# Redesigning a minibinder for an AraC family ligand binding domain

The target is an AraC family ligand binding domain-containing protein from Levilactobacillus parabrevis.

Target sequence: MRYSFGITDYSLPLYIDSISNRWTQETINRRKGYPYVHWLQTVSGAGEILIGGQQLELGPGQGILIDKDVSHAYHSVSGEWITAYFTFGGELITEMLATLRFNQFIQMPDLQFKCTT

Starting minibinder: SFLKDAVANAVIVLAALSSDPAFHRRAARLAAEQIKDEEGMSDEEVDQLVEDIMKEIEETLNQ

All structures and effects described here are unverified predictions from a structural model, not measurements.

## 1. Asp5 to Asn, Val13 to Ile and Leu17 to Lys

These replacements lie in the binder's first helix. Asp5 touches the target's Cys115, Val13 sits among its Trp39, Phe86, Leu111 and Phe113, and Leu17 meets its Leu65, Met96 and Met108.

The result is a large predicted loss, and the starting design remains the parent sequence. The model cannot place this variant reliably. Burying a lysine charge among nonpolar side chains is a plausible cause, though the other replacements may contribute.

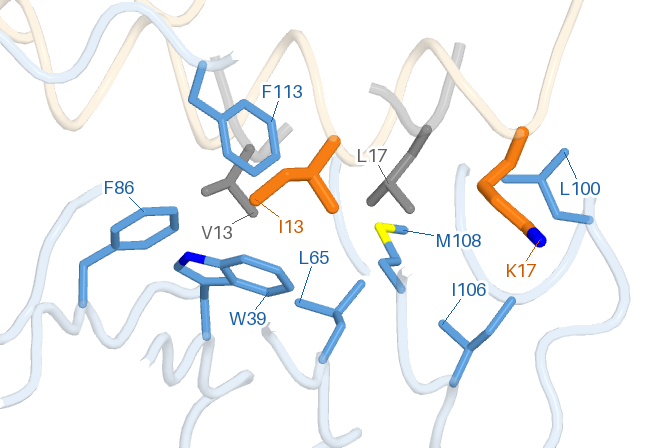
Val13 to Ile and Leu17 to Lys near the target's Trp39, Phe86 and Met108, with old side chains gray, new ones orange and target residues blue. These views use one predicted model apiece and draw its polar contacts as dashes; the text goes by what most predictions agree on, which may be fewer bonds.

## 2. Val13 to Phe and Gln34 to Tyr

Binder Val13 faces the largely aromatic cluster around the target's Trp39. Gln34, in the second helix, lies against the target's Phe5, Tyr15 and Ile16 and hydrogen bonds to the Ile16 backbone.

This variant is expected to be a much weaker binder and is dropped. Its position on the target is uncertain. A phenylalanine ring may be too bulky for valine's place, but this pair alone cannot establish that.

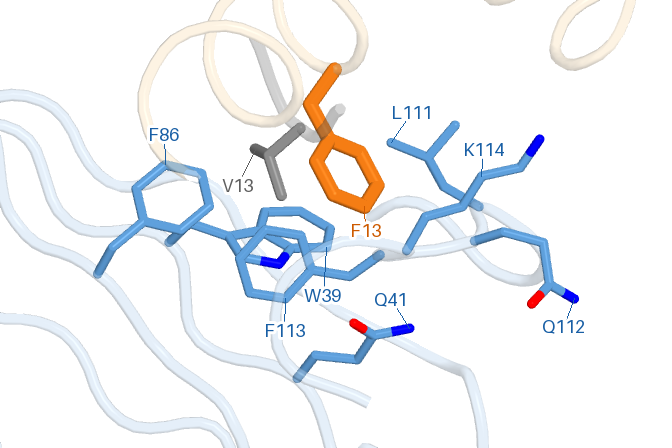
Val13 to Phe beside the target's Trp39, Phe86 and Phe113.

## 3. Val13 to Arg and Ile35 to Arg

Two nonpolar binder residues become charged: Val13, by the target's Trp39 and Phe86, and second-helix Ile35, which rests on the target's Phe5.

A predicted loss follows, so the parent sequence stands. The binder shifts, and Arg13 forms a salt bridge with the target's Asp110 and hydrogen bonds to its Gln41 and Leu111 backbone. Arg13 keeps Trp39 but leaves Phe86 and Phe113, while Arg35 leaves Phe5. The polar bonds apparently fail to repay the lost packing.

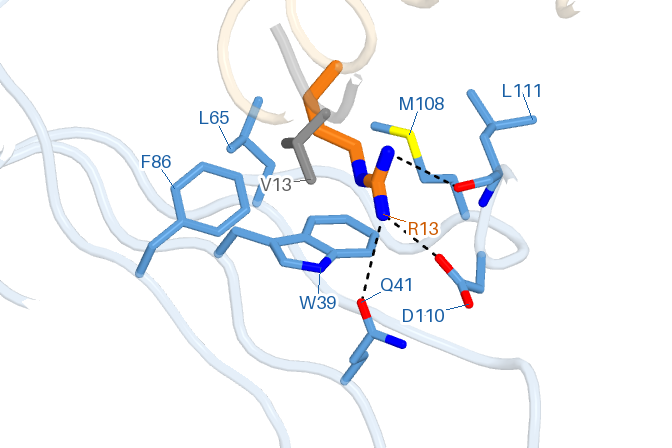
Val13 to Arg with the target's Trp39, Gln41, Asp110 and Leu111.

## 4. Leu14 to His and Glu59 to Asn

The binder's Leu14, in the first helix, contacts the target's own Leu14 and Phe88. Glu59, in the third helix, forms a salt bridge with the target's Lys114.

The pair brings a large predicted loss and is discarded. His14 retains both neighbors and adds the target's Ile93, but Asn59 makes no lasting contact. The cost could come from a polar ring in oily surroundings, the missing salt bridge, or both.

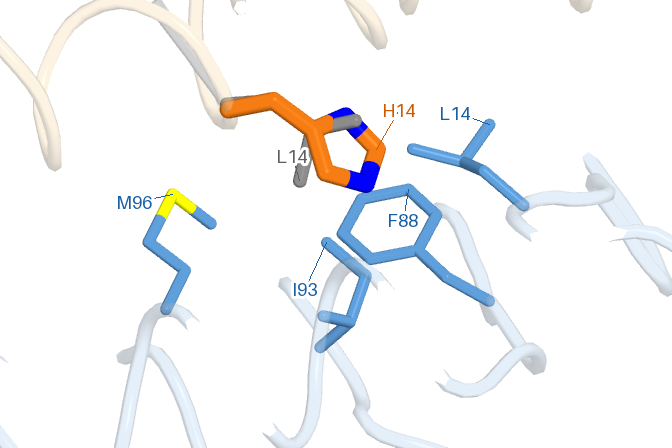
Leu14 to His among the target's Leu14, Phe88 and Ile93.

## 5. Ala16 to Met and Glu38 to Asn

Ala16, in the binder's first helix, touches the target's Leu111, while Glu38 in the second only grazes the target's Tyr3.

Predicted binding is essentially unchanged, and neither replacement is kept. Met16 extends to the target's Met108, and Asn38 hydrogen bonds to Tyr3. Added contacts evidently need not add up to an advantage.

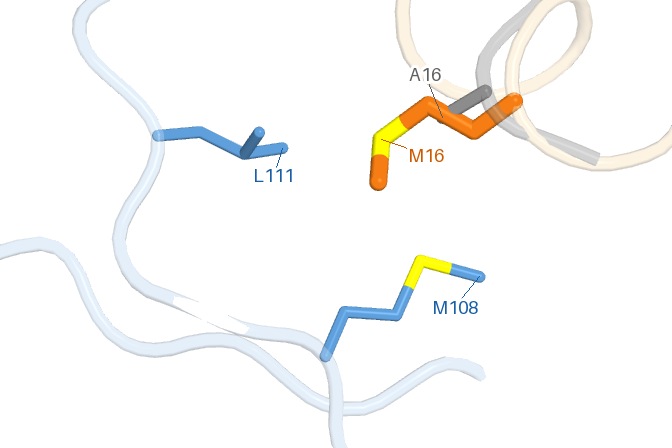
Ala16 to Met next to the target's Met108 and Leu111.

## 6. Phe23 to Ile

Phe23, in the binder's second helix, leans on Leu92 and Met96 of a target helix.

The model finds no appreciable difference, so Phe23 stays. Isoleucine holds Met96 and lets go of Leu92, suggesting that a smaller nonpolar side chain is enough here.

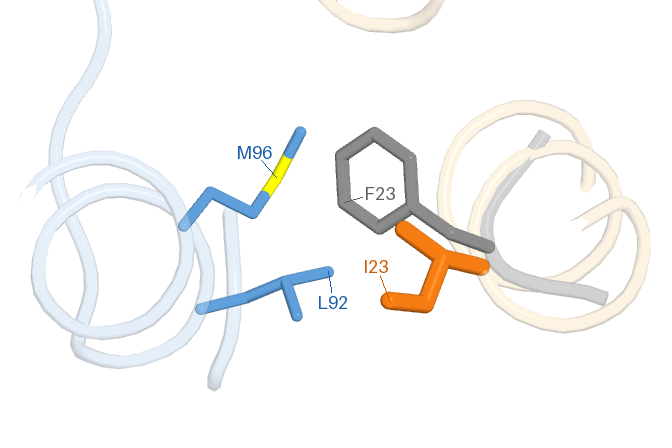
Phe23 to Ile facing the target's Leu92 and Met96.

## 7. Val13 to Ile, Leu17 to Glu and Glu59 to Tyr

Binder Val13 and Leu17 cover the nonpolar surface running from the target's Trp39 to its Met96, and binder Glu59 pairs with the target's Lys114.

A much weaker binder is expected, and the variant is set aside. Ile13 keeps its aromatic neighbors but loses Leu111, Glu17 retains only Met108, and the salt bridge disappears. Either charge at position 17 has now accompanied a large predicted loss, as fits a hydrophobic site, although Ile13 is present both times.

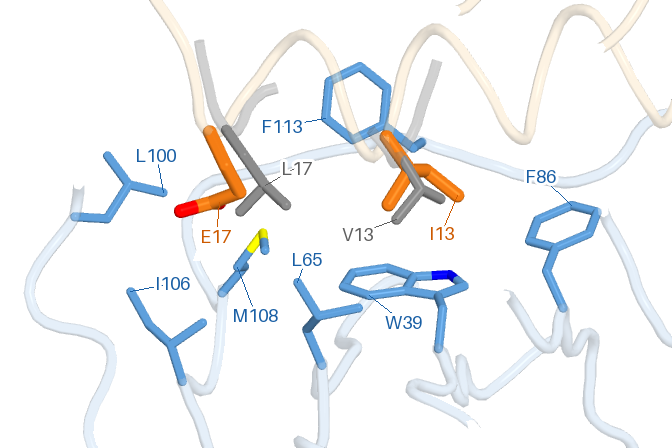
Val13 to Ile and Leu17 to Glu near the target's Trp39, Leu65, Phe86 and Met108.

## 8. Leu17 to Ile

Binder Leu17, which contacts the target's Leu65, Met96 and Met108, is exchanged for its isomer.

This is a predicted gain, and the variant becomes the parent sequence. Ile17 keeps Leu65 and Met108, while the binder's Ser18 takes up Met96 and its Leu14 trades the target's Leu14 for Ile93. Branching closer to the backbone may let the helix settle better while keeping the site nonpolar.

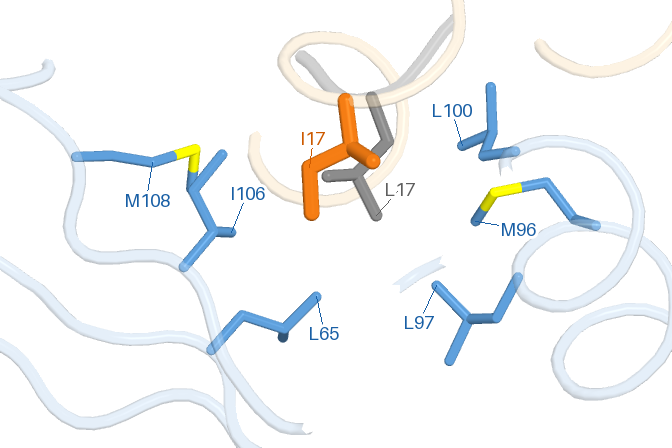
Leu17 to Ile amid the target's Leu65, Met96 and Met108.

## 9. Asn9 to Arg and Ala10 to Leu

In the binder's first helix, Asn9 touches the target's Phe86 and Phe113, and Ala10 points at its Ile16, Phe86 and Phe88.

The variant is expected to be a stronger binder, and both replacements are carried forward. Each keeps its partners; elsewhere, binder Ile17 moves from the target's Leu65 to Leu100, and Glu38 hydrogen bonds to the target's Tyr3. Leucine probably fills space that alanine leaves empty, and arginine's long stem can lie along aromatic rings, but their contributions are not separated.

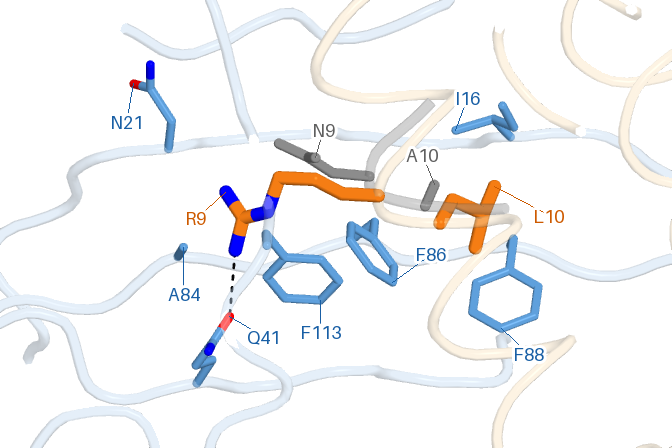
Asn9 to Arg and Ala10 to Leu against the target's Ile16, Phe86, Phe88 and Phe113.

## 10. Arg9 to Asn, Ala31 to Phe and Gln34 to Leu

Binder Arg9 lies on the target's Phe86 and Phe113. In the second helix, Ala31 brushes the target's Leu14 and Ile16, and Gln34 bonds to the Ile16 backbone.

Predicted binding holds level, leaving the parent sequence in place. Phe31 reaches the target's Leu14, Ile16 and Ile93, Leu34 gives up the hydrogen bond, and Asn9 meets Phe113 and Cys115. Either Arg9 matters little or the new packing offsets its removal.

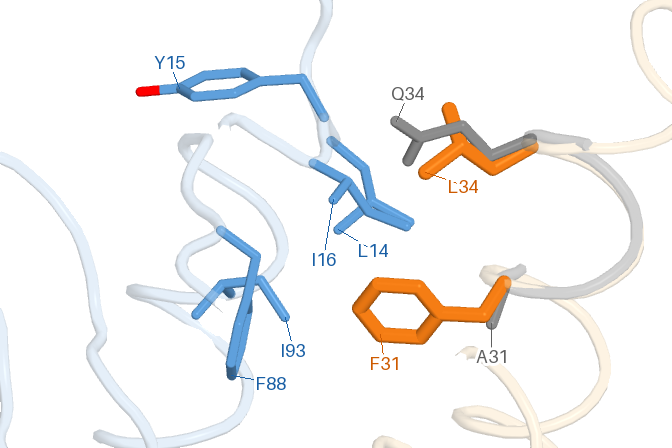
Gln34 to Leu and Ala31 to Phe near the target's Leu14, Ile16 and Ile93, with the old binder overlaid on the new pose.

## 11. Ile53 to Thr, Ile57 to Val and Thr60 to Phe

These positions belong to the binder's third helix. Neither isoleucine has a consistent target partner, and Thr60 only skims the target's loop at Leu111, Gln112 and Lys114.

Together they give a predicted gain and form the new parent sequence. Phe60 rests against Leu111, while Thr53 and Val57 stay clear of the target. The ring may help, or the smaller residues may adjust the binder's own packing; the contacts do not settle which.

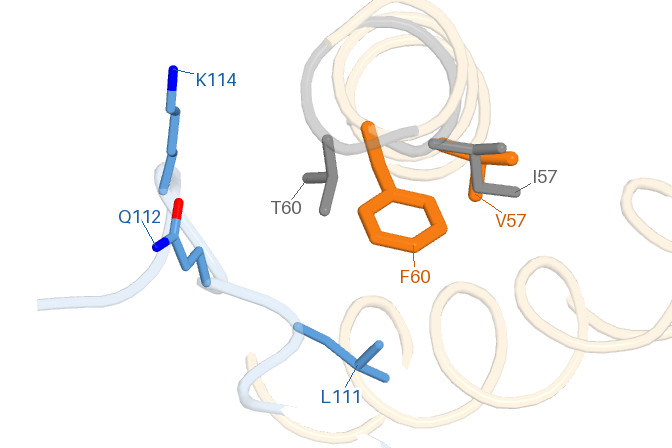
Thr60 to Phe and Ile57 to Val, shown with the target's Leu111, Gln112 and Lys114.

## 12. Gln34 to Tyr

Binder Gln34 contacts the target's Phe5, Tyr15 and Ile16, including the backbone hydrogen bond.

No meaningful change in binding is predicted, and glutamine is retained. Tyr34 preserves those interactions and adds the target's Leu12. This tolerance points to Phe13 as the likelier problem in variant 2, although the parent sequence differed there.

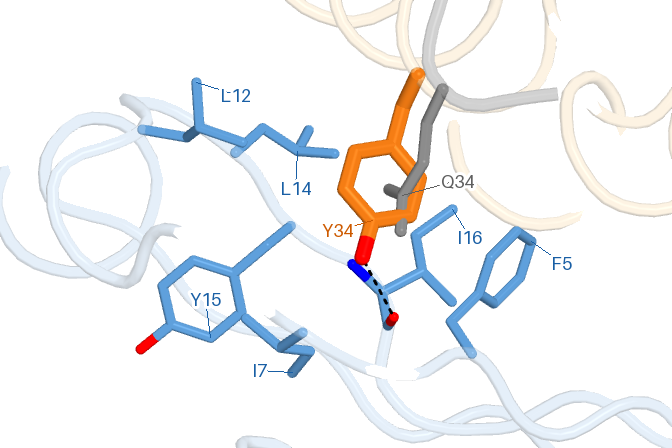
Gln34 to Tyr alongside the target's Phe5, Leu12, Tyr15 and Ile16.

## 13. Leu10 to Gln

The binder's Leu10 nestles among the target's Ile16, Phe86 and Phe88.

On its own, this replacement causes a large predicted loss and is rejected. Gln10 touches the same residues, though binder Leu14 loses the target's Ile93. The likely reason is chemistry rather than size: the amide gives up water to enter a pocket whose side chains offer no hydrogen bonds.

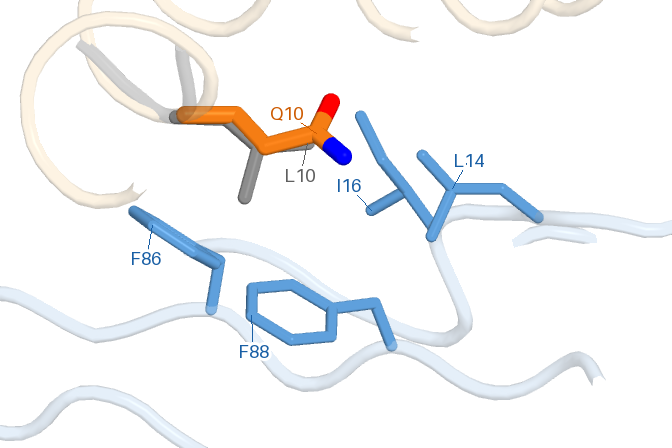
Leu10 to Gln among the target's Ile16, Phe86 and Phe88.

## 14. Gln34 to Leu

Binder Gln34, which lies by the target's Phe5 and Tyr15 and bonds to its Ile16 backbone, becomes a purely nonpolar residue.

The variant is expected to bind about as well as the parent sequence, which is kept. Leu34 contacts the target's Leu14, Tyr15 and Ile16, losing Phe5 and the hydrogen bond. That bond seems dispensable when nonpolar packing takes its place.

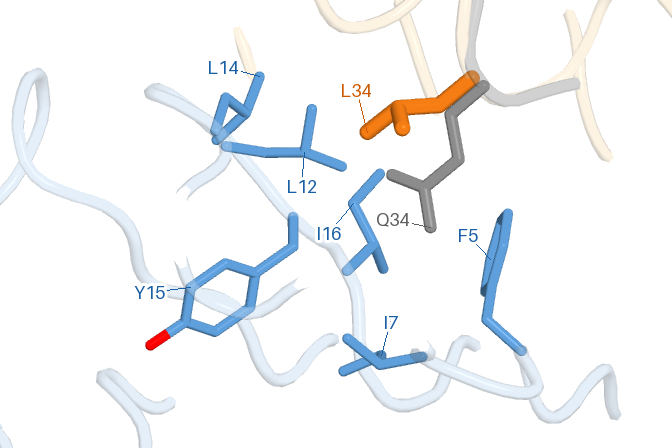
Gln34 to Leu by the target's Leu14, Tyr15 and Ile16.

## 15. Lys4 to Arg and Phe60 to Thr

Lys4, in the binder's first helix, has no regular target contact, while Phe60 touches the target's Leu111.

The prediction is neutral, and neither replacement is adopted. Arg4 also lacks a partner, Thr60 makes only glancing contact, and binder Ile12 picks up Leu111. This casts doubt on Phe60 as the sole source of the predicted gain in variant 11.

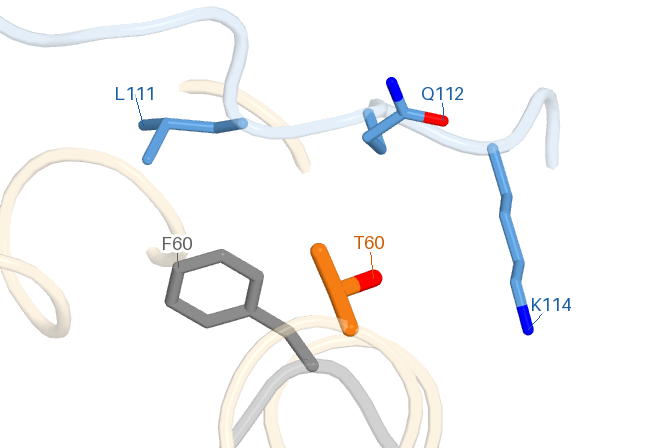
Phe60 to Thr near the target's Leu111, Gln112 and Lys114.

## 16. Arg9 to Gly, Leu10 to Ala and Ala22 to Glu

In this parent sequence, Arg9 lies on the target's Phe113 and hydrogen bonds to its Thr116. Binder Leu10 occupies the pocket at the target's Ile16, Phe86 and Phe88, and second-helix Ala22 has no stable target contact.

A weaker binder is expected, so the parent sequence is unchanged. Gly9 hardly reaches the target, Ala10 meets the same neighbors with less bulk, and Glu22 finds no partner. An underfilled pocket would agree with variant 9, but the lost hydrogen bond and glycine's tendency to loosen helices may also count.

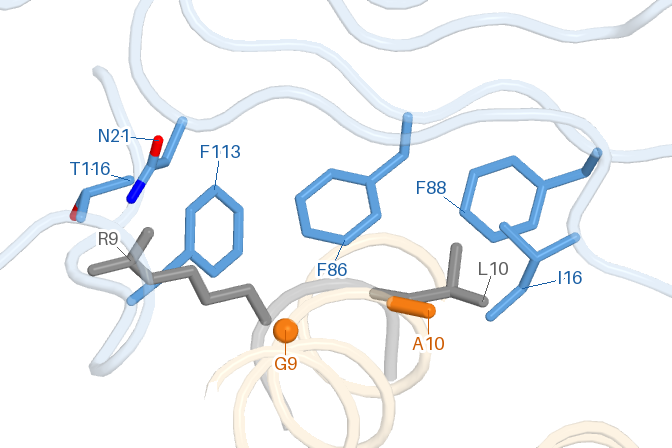
Leu10 to Ala and Arg9 to Gly with the target's Ile16, Phe86, Phe88, Phe113 and Thr116.

## The resulting design

The best design is variant 11, carrying Asn9 to Arg, Ala10 to Leu, Leu17 to Ile, Ile53 to Thr, Ile57 to Val and Thr60 to Phe. It is expected to be a much stronger binder than the starting design, and its interface is modelled with confidence.

Final sequence: SFLKDAVARLVIVLAAISSDPAFHRRAARLAAEQIKDEEGMSDEEVDQLVEDTMKEVEEFLNQ

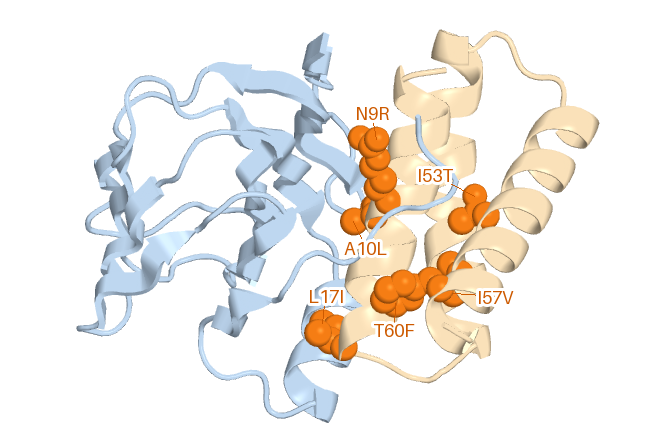
The whole final complex, with the target pale blue, the binder pale orange and side chains that differ from the start as orange spheres.

## What this target wants from a binder

The predictions favor a nonpolar stripe along the binder's first helix. Position 10 does best with leucine against the target's Ile16, Phe86 and Phe88, and position 17 with isoleucine, finally by the target's Met96 and Leu100. Between them, they favor keeping compact Val13 by the target's Trp39 and Phe86, and Leu14 by its Phe88, though neither was replaced alone.

The second helix appears more permissive, accepting Phe or Ile at position 23 and Gln, Tyr or Leu at 34. Arg9 and Phe60 suit the modelled interface, but neither is shown to be essential.

The predictions argue most clearly against a polar side chain at position 10. More tentatively, they disfavor charge at 13 or 17, a bulky ring at 13, histidine at 14, trimming positions 9 and 10 together, and removing Glu59. Throughout, matching the target's hydrophobic surface in shape and chemistry appears to matter more than adding contacts.